# Fitting an antibody Fv to a plasmid stabilization system protein

The surface this antibody covers is mostly helical, with a strand along one edge. It belongs to a plasmid stabilization system protein from Verrucomicrobiota, and it mixes aromatic and aliphatic side chains with glutamates and arginines. All structures and binding effects described here are computed, not measured.

Target sequence: MIRELLRSDYFAADFEIAYAWYWRTAGESIARRYLEAVIRSVESLQRIPGQGRPRYFSHPELADIRSWRVAPPFDAHLVFYRCSENAVLLFRLLHGRRNLPSRLLEPPSAD

Starting antibody: VH: QVQLVQSGAEVKKPGASVKVSCKAFGYTFTDSDIHWVRQAPGQGLEWVGWIDTDSGETNYAQKFQGRVTMTRDTSISTAYMELSRLRSDDTAVYYCARRTHPSPRLPIWGQGTMVTVSS VL: DIQMTQSPSSVSASVGDRVTIACRASESVSYYLNWYQQRPGKAPQLLIYATLFLGSGVPSRFSGSGSGTDFTLTINSLQPEDFATYYCQQILTDSLTFGGGTKLEIK

The two are predicted to dock like this:
């Protein structure tokens, strides 16, 4: 059974920023591979939404969030999402670094 | 705001040529390809070709090879599509659309230019 | 050129219905498929890009799925503004070909 996929505006903007960065720094071929890896990772979450790591951030707006690494070689990027029996909500797509709770709440930024 | 504004409607006779303009506003013109898409009355969308606005390189759909020429003038942020040896089945609305880079999509379309070919 | 075939060519539905529109490519386009909405008398508008991603400002009732040669656009809980024609487009190659369109009409 494949769950409905919902996407936040922030997730969409996060993707566009990362895609543009790969395009500029590594070229279209690598940027396209990143797109394909993100799509494959999201499709995997639609099939098995429980496979992502539960995240236990204290901020109330970050309750019930899970993370899932983008497929190699892009596994430094994390998909942050919530799931129910019927749906997967993609919340953010961020490069894994310190201070994740703060970055999860910030608007998307190219820097 | 980002937009594309096209030249006005044209009425032509078979055998003539038409040149449609597409002026870009609100972004750096040379950062994006311009695509041309047409739609005959009551019909679907048909891709005509694109122009790389920076280099001037073009790519035309096979059906239009030899009859279409796409150009641009970067000093006025304007793309052009010229279709020659017009036939009645070239009657259509002609759209320009911006392909955003690096994203592979056409998010911004012009308002369309009606070209009517009749004897 | 890659041929894009849409089905059905038209569909009648009521506000609140769920509608599914299919698109088939003559050869694999991987995930490189977009969907556009065209309301009567208007230019097309980007709806979905790269199979799954919603265009800016597009409501969440729209979703896309598929890969390779077979793709689907789904509209949940139709609204009056959704009665329009829908086009798929392959974006794998530089020759960006469209499907023939699916007209969604009010029942």
């Amino acid at each position: 059974m494949i769950r409905e996929l919902l996407r936040s505006d922030y997730f969409a903007a996060d993707f566009e920023i990362a895609y543009a960065w790969y395009w500029r720094t590594a070229g279209e071929s690598i940027a396209r591979r990143y797109l394909e890896a993100v799509i494959r990772s999201v499709e995997s979450l639609q099939r098995i939404p429980g496979q992502g790591r539960p995240r236990y951030f204290s901020h109330p707006e970050l309750a019930d969030i899970r993370s899932w690494r983008v497929a190699p070689p892009f596994d430094a990027h994390l998909v942050f999402y919530r799931c129910s029996e019927n749906a997967v909500l993609l919340f953010r797509l961020l490069h894994g670094r310190r201070n994740l709770p703060s970055r999860l709440l910030e608007p998307p930024s190219a820097d | 705001q980002v937009q594309l504004v096209q030249s006005g409607a044209e009425v032509k006779k078979p055998g003539a040529s038409v040149k449609v303009s597409c002026k870009a506003f609100g972004y750096t013109f040379t950062d994006s390809d311009i695509h041309w898409v047409r739609q005959a009355p009551g019909q679907g969308l048909e891709w005509v070709g694109w122009i790389d606005t920076d280099s001037g390189e073009t790519n035309y759909a096979q059906k239009f090879q030899g009859r279409v020429t796409m150009t641009r003038d970067t000093s006025i942020s304007t793309a052009y599509m010229e279709l020659s040896r017009l036939r009645s089945d070239d009657t259509a609305v002609y759209y320009c659309a911006r392909r955003t880079h690096p994203s592979p999509r056409l998010p911004i379309w012009g308002q369309g230019t009606m070209v009517t070919v009749s004897s | 050129d890659i041929q894009m075939t849409q089905s059905p060519s038209s569909v009648s539905a009521s506000v609140g219905d769920r509608v599914t529109i299919a698109c088939r490519a003559s050869e694999s386009v991987s995930y490189y498929l977009n969907w556009y909405q065209q309301r009567p008398g208007k230019a097309p508008q980007l709806l979905i890009y790269a199979t799954l991603f919603l265009g800016s400002g597009v409501p969440s009732r729209f979703s896309g799925s598929g890969s390779g040669t077979d793709f689907t656009l789904t509209i949940n809980s139709l609204q009056p503004e959704d009665f329009a024609t829908y086009y798929c487009q392959q974006i794998l190659t530089d020759s960006l070909t469209f499907g023939g369109g699916t007209k969604l009409e009010i029942k």

Numbering runs sequentially along each chain. Antibody residues are marked heavy or light, and residues with neither label belong to the target.

At the start, CDR-H3 lies against target Y19, A20 and W23, and heavy R105 forms a salt bridge with E16. In CDR-L1, light Y31 and light Y32 cover the helical stretch from R32 to E43. CDR-L2 meets the hydrophobic L5, F11, F15 and I39, while the CDR-L3 backbone hydrogen-bonds to R32.

## Light L52I

Predicted affinity rises with light L52I, and this mutant becomes the running best. Like the leucine before it, the CDR-L2 isoleucine rests on target L5 and I39 and makes a backbone hydrogen bond to R7. Nearby, light A50 loosens its contact with L35. These contacts do not explain the gain.

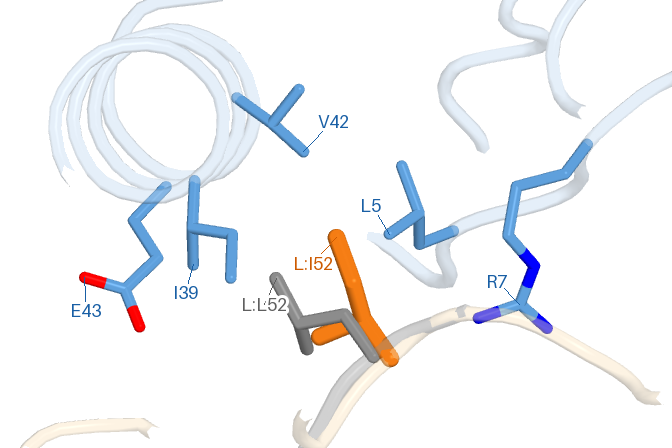
Light L52I beside target L5, R7, I39, V42 and E43, with the old side chain gray, the new one orange and the target's residues blue. The close-ups each come from a single predicted structure, whose polar contacts are dashed; some don't hold up in repeat predictions, and the text doesn't count them.

## Heavy R105N and light Y31D

Combining heavy R105N with light Y31D is predicted to be severely damaging. In the running best, heavy R105 pairs with target E16, while light Y31 lies across E36, I39, R40 and E43 and hydrogen-bonds to E43. The mutant cannot be placed reliably on the target. Asparagine cannot form the salt bridge, and aspartate would bring a negative charge near the glutamates, so either mutation could be responsible.

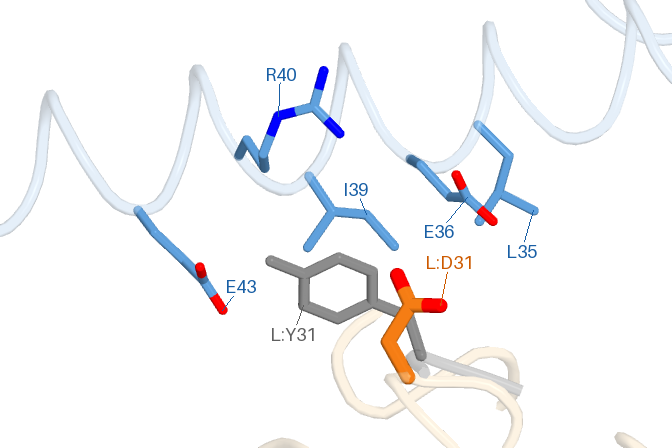
Light Y31D laid onto the earlier design's pose, near target L35, E36, I39, R40 and E43.

## Light Y32N

With light Y32N alone, predicted affinity falls sharply. This CDR-L1 tyrosine sits against target R32 and L35, hydrogen-bonding to E36 and the backbone of R32. Asparagine gives no dependable binding geometry. It can still make hydrogen bonds, but is probably too small and polar to replace the ring's packing surface.

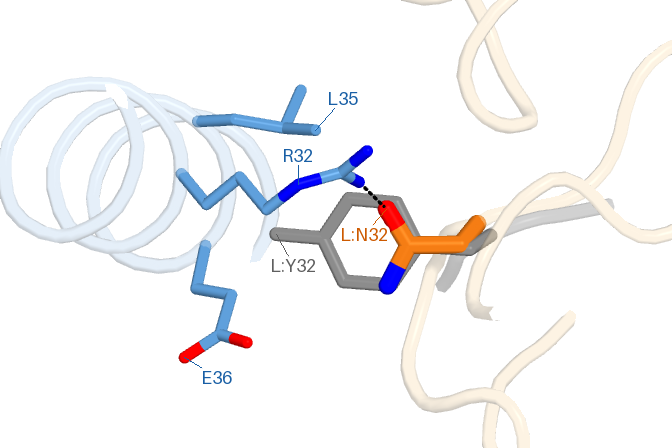
Light Y32N with target R32, L35 and E36.

## Heavy P102W and light Y31W/A50L/L92E

Heavy P102W with light Y31W/A50L/L92E is computed to be highly unfavorable. Beforehand, heavy P102 contacts target Y19, light Y31 spans E36 to E43, light A50 grazes L35 and I39, and the light L92 backbone bonds to R32. Afterward, the antibody's position is uncertain. Enlarging several side chains at once may crowd the interface, but no single mutation can be blamed.

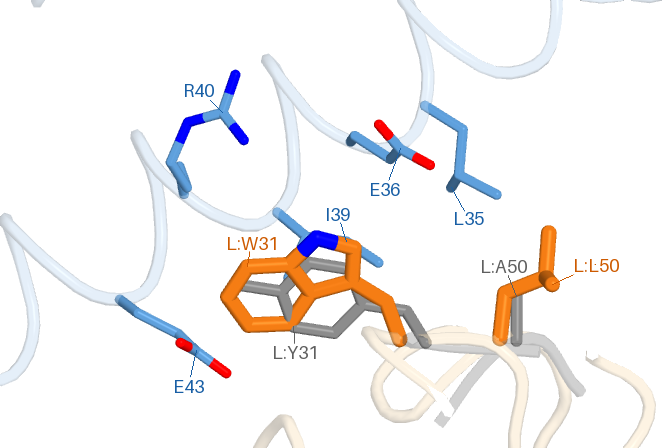
Light Y31W/A50L with target L35, E36, I39, R40 and E43.

## Heavy P102Y

Heavy P102Y is predicted to be advantageous and is carried forward. Where the CDR-H3 proline touches target Y19, the tyrosine lies along A20, W23 and R24. Heavy P104 and light A50 also gain contact with L35. The likely benefit is reach, since a flat ring can cover both the tryptophan and the arginine farther along the helix.

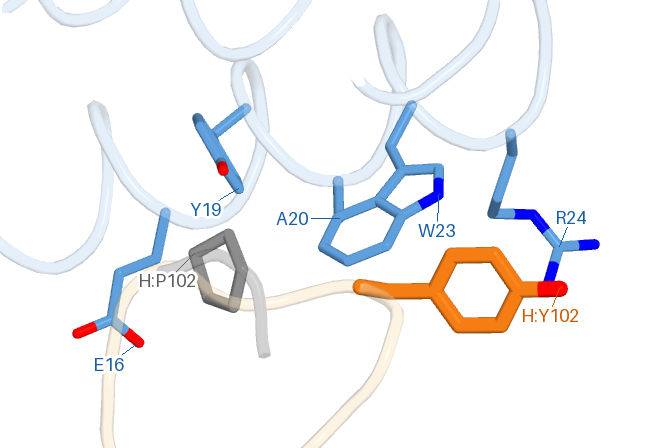
Heavy P102Y with target E16, Y19, A20, W23 and R24.

## Heavy T100M/H101I/Y102F/P104Y

The heavy T100M/H101I/Y102F/P104Y mutant is inferior by the score and is set aside. Heavy F102 keeps the tyrosine's partners. Heavy Y104 gives up the proline's contacts with target Y19 and L35, instead touching W23 and hydrogen-bonding to E28. Heavy position 101 loses a glancing contact with W23, and heavy position 100 has no stable partner either way. Uncovering Y19 and L35 may be costly, although the mutations are not tested separately.

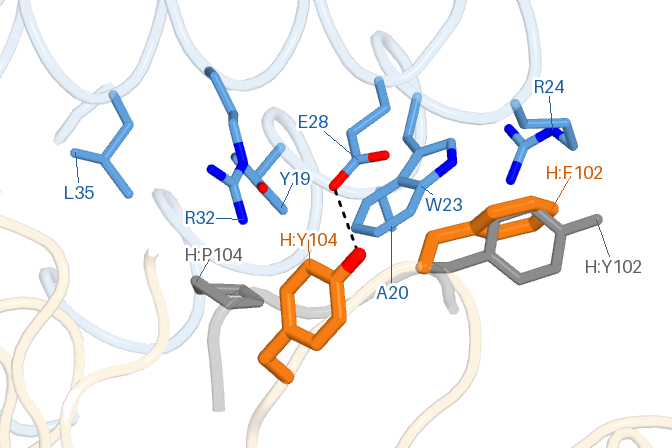
Heavy Y102F/P104Y with target Y19, A20, W23, R24, E28 and L35.

## Heavy T100L/Y102Q and light Y32R/I52L

Predicted affinity falls steeply for heavy T100L/Y102Q with light Y32R/I52L. No trustworthy complex emerges, so only the old contacts offer clues. The mutant removes the heavy Y102 ring from target W23 and the light Y32 ring from R32 and L35. An arginine at light position 32 might also be repelled by target R32.

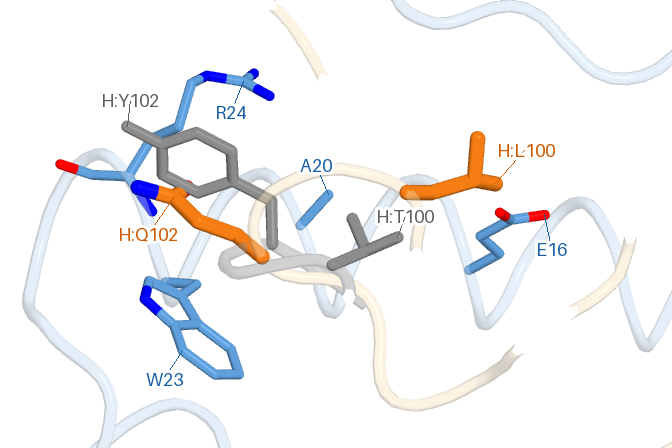
Heavy T100L/Y102Q with target E16, A20, W23 and R24.

## Heavy Y102L/S103Y and light Y31M/Y32L

Together, heavy Y102L/S103Y and light Y31M/Y32L are far inferior by the score. Well-packed tyrosines in CDR-H3 and CDR-L1 become nonaromatic, while heavy S103, which only brushes target Y19 and W23, becomes bulky. The binding mode is left unresolved. Leucine and methionine may be poor substitutes for flat rings, or the added tyrosine may not fit.

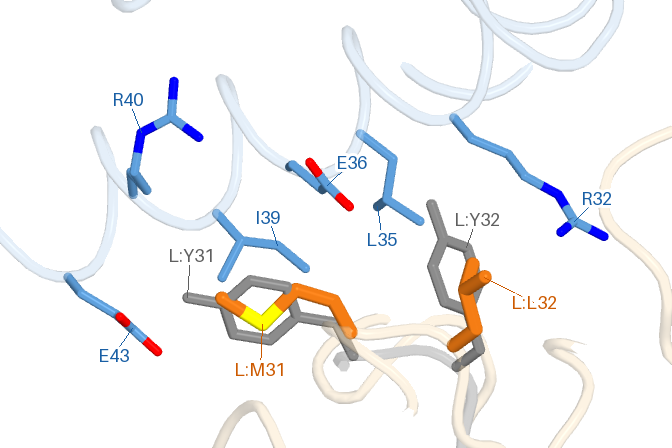
Light Y31M/Y32L with target R32, L35, E36, I39, R40 and E43.

## Light Y31I/F53G/L54W/L92D

Light Y31I/F53G/L54W/L92D is predicted to be very damaging. In the running best, light F53 nestles against target F11, F15 and I39, and light L54 leans on R7. Glycine would leave that hydrophobic patch bare, and isoleucine cannot reproduce the hydrogen bond from light Y31 to E43. Both are plausible costs, but the mutant has no reliable placement in which to check them.

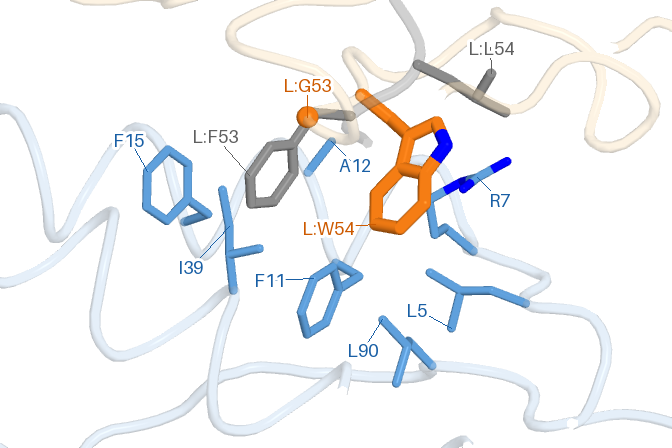
Light F53G/L54W laid onto the earlier design's pose, near target L5, R7, F11, F15 and I39.

## Heavy R99D

The charge reversal heavy R99D is computed to be strongly unfavorable. Heavy R99, at the base of CDR-H3, sits near the similarly charged target R32, so aspartate might seem a better partner. Yet the mutant finds no convincing way to sit on the target. The contacts do not account for this; perhaps the arginine helps shape its own loop.

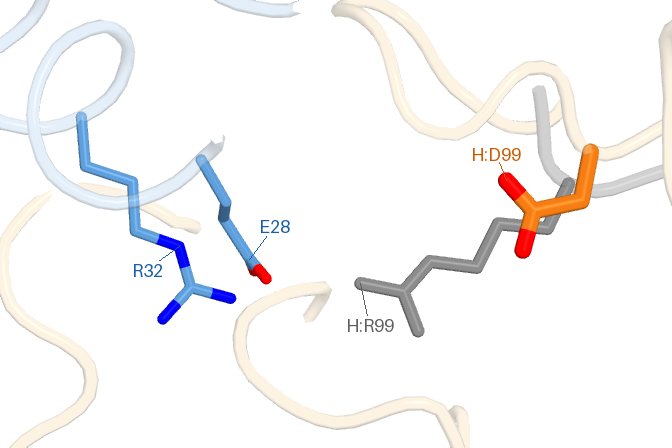
Heavy R99D with target E28 and R32.

## Light I52L/L92Y

Light I52L/L92Y is superior by the score and becomes the running best. In CDR-L3, light Y92 keeps the backbone hydrogen bond to target R32 and adds packing against it, a common arrangement for an aromatic ring and an arginine. The restored light L52 touches L5, I39 and E43, while the backbone bond to R7 passes to light L54.

The neighbors adjust too. Light Y32 trades its hydrogen bond to the R32 backbone for one to Y19, light Y31 stops packing against E43, and heavy R99 is no longer close to R32. Because the mutations arrive together, the gain belongs to the pair.

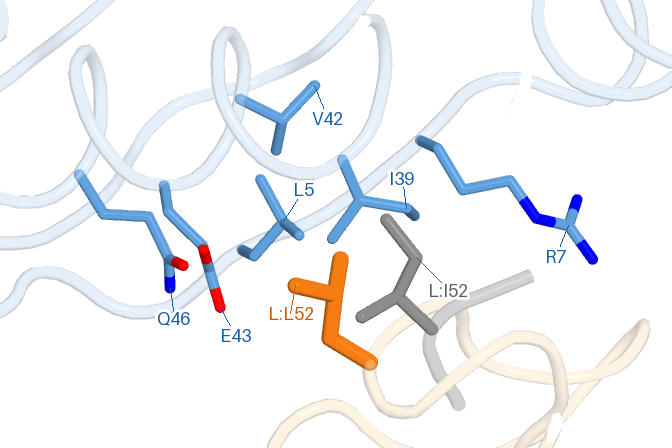
Light I52L with target L5, R7, I39, V42, E43 and Q46.

## Heavy Y102I

Predicted affinity falls with heavy Y102I, so the tyrosine stays. Isoleucine still meets target A20 and W23 but misses R24, and heavy R99 is again close to R32. This suggests that the position benefits from the length of a ring as well as from hydrophobicity.

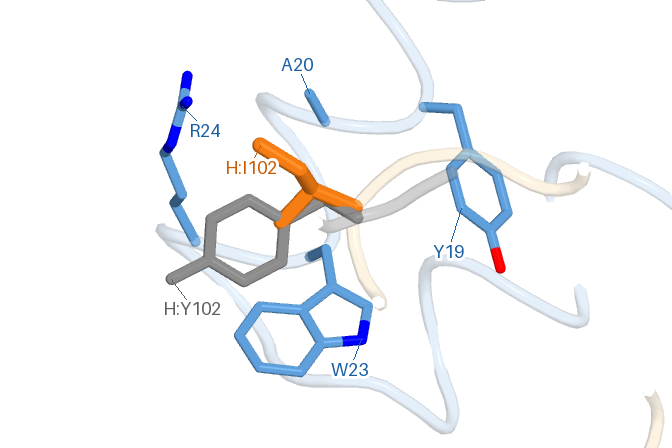
Heavy Y102I with target Y19, A20, W23 and R24.

## Light Y49N

The framework mutation light Y49N is predicted to be highly damaging. In the running best, this tyrosine only skims target R7 and A12, yet replacing it leaves the complex poorly defined. Such faint contacts do not explain the loss. The ring may instead support the neighboring binding loops.

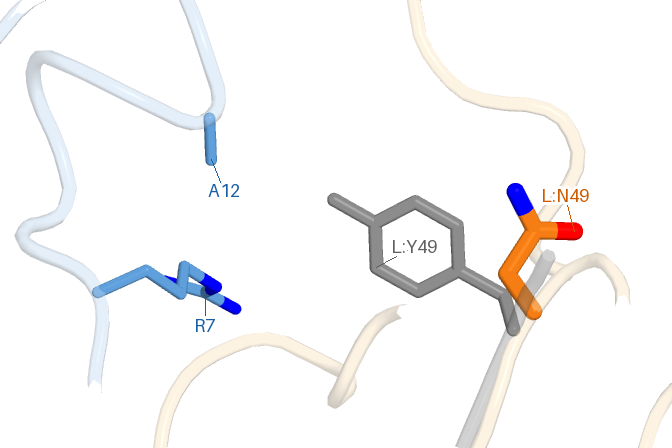
Light Y49N laid onto the earlier design's pose, near target R7 and A12.

## Heavy D33Y/T53N/T100R and light Y32F

Predicted affinity rises greatly with heavy D33Y/T53N/T100R and light Y32F, and all are carried forward. Light F32 loses the hydrogen bond to target Y19 but stays against Y19, R32 and L35, so the hydroxyl appears dispensable here. The heavy mutations, one in each CDR, lie at positions with no lasting target contact before or after. They may act through loop shape or a more positive overall charge, but the contacts do not reveal the source of the gain.

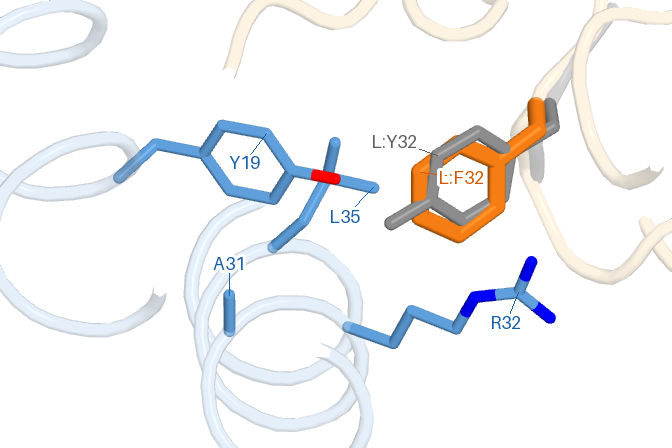
Light Y32F with target Y19, A31, R32 and L35.

## Heavy R105M

Heavy R105M is predicted to be tolerated, with essentially no change, and the running best keeps its arginine. Methionine loses the salt bridge to target E16 but still lies against that residue. Elsewhere, light A50 gains contact with L35, and light Y92 loses a hydrogen bond to R32. A long side chain therefore seems sufficient here, even without a charge.

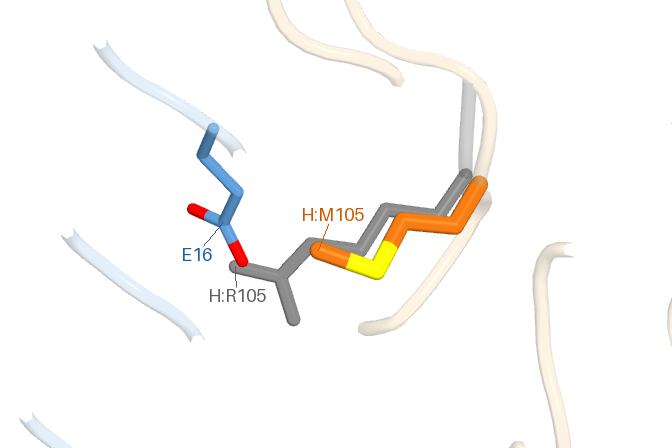
Heavy R105M with target E16.

## Light F32P

Light F32P is computed to be unfavorable and is not kept. Proline retains contact with target R32 and L35 but loses Y19, and the antibody shifts on the surface. Light Y31 moves from E36 and I39 toward R32, heavy P104 leaves L35, and light Y49 engages E16. Proline's shorter reach and constrained backbone could both contribute.

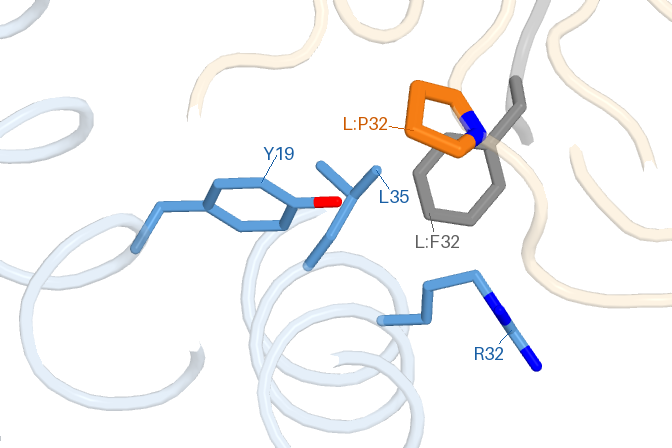
Light F32P with target Y19, R32 and L35.

## The resulting design

The best design overall carries heavy D33Y/T53N/T100R/P102Y and light Y32F/L92Y. Its predicted affinity is far above that of the start, and its interface is modelled with confidence.

Final antibody: VH: QVQLVQSGAEVKKPGASVKVSCKAFGYTFTDSYIHWVRQAPGQGLEWVGWIDNDSGETNYAQKFQGRVTMTRDTSISTAYMELSRLRSDDTAVYYCARRRHYSPRLPIWGQGTMVTVSS VL: DIQMTQSPSSVSASVGDRVTIACRASESVSYFLNWYQQRPGKAPQLLIYATLFLGSGVPSRFSGSGSGTDFTLTINSLQPEDFATYYCQQIYTDSLTFGGGTKLEIK

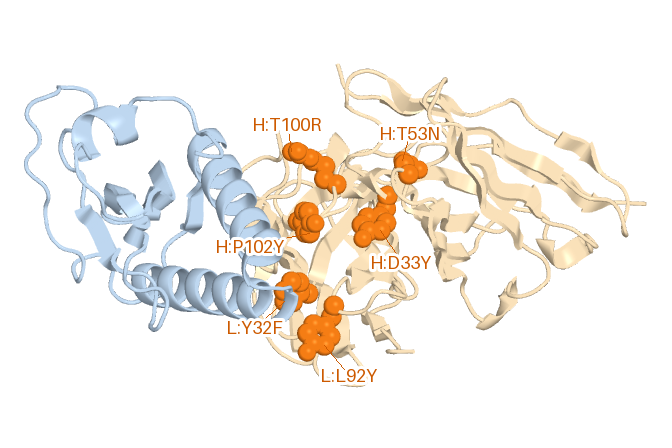
The whole final complex, with the target pale blue, the antibody pale orange and the side chains that differ from the start as orange spheres.

## What this target wants from a binder

The predictions favor aromatic rings laid along the target's helices. The clearest cases are heavy position 102, where tyrosine covers A20, W23 and R24 and outperforms proline and isoleucine, and light position 32, where phenylalanine or tyrosine covers Y19, R32 and L35. Light Y31 on E36, I39 and R40, light F53 on F11, F15 and I39, and light Y92 on R32 fit the same pattern, although they are changed only in combination. Light Y49, which finally rests on F15, is also favored over asparagine.

Between the rings, the modelled interface uses compact nonpolar residues: heavy P104 against Y19 and L35, and leucine or isoleucine at light position 52 against L5 and I39. Hydroxyl-bearing side chains meet the glutamates, with heavy S103 bonding to E16, light S30 to E36, light Y31 to E43 and light S60 to E4. Heavy position 105 accepts either arginine or methionine beside E16.

The predictions disfavor replacing the interface rings with small polar residues, putting proline at light position 32, and reversing the charge of heavy R99. They favor preserving broad aromatic packing, with caution about changing a residue merely because its direct contacts look faint or unhelpful.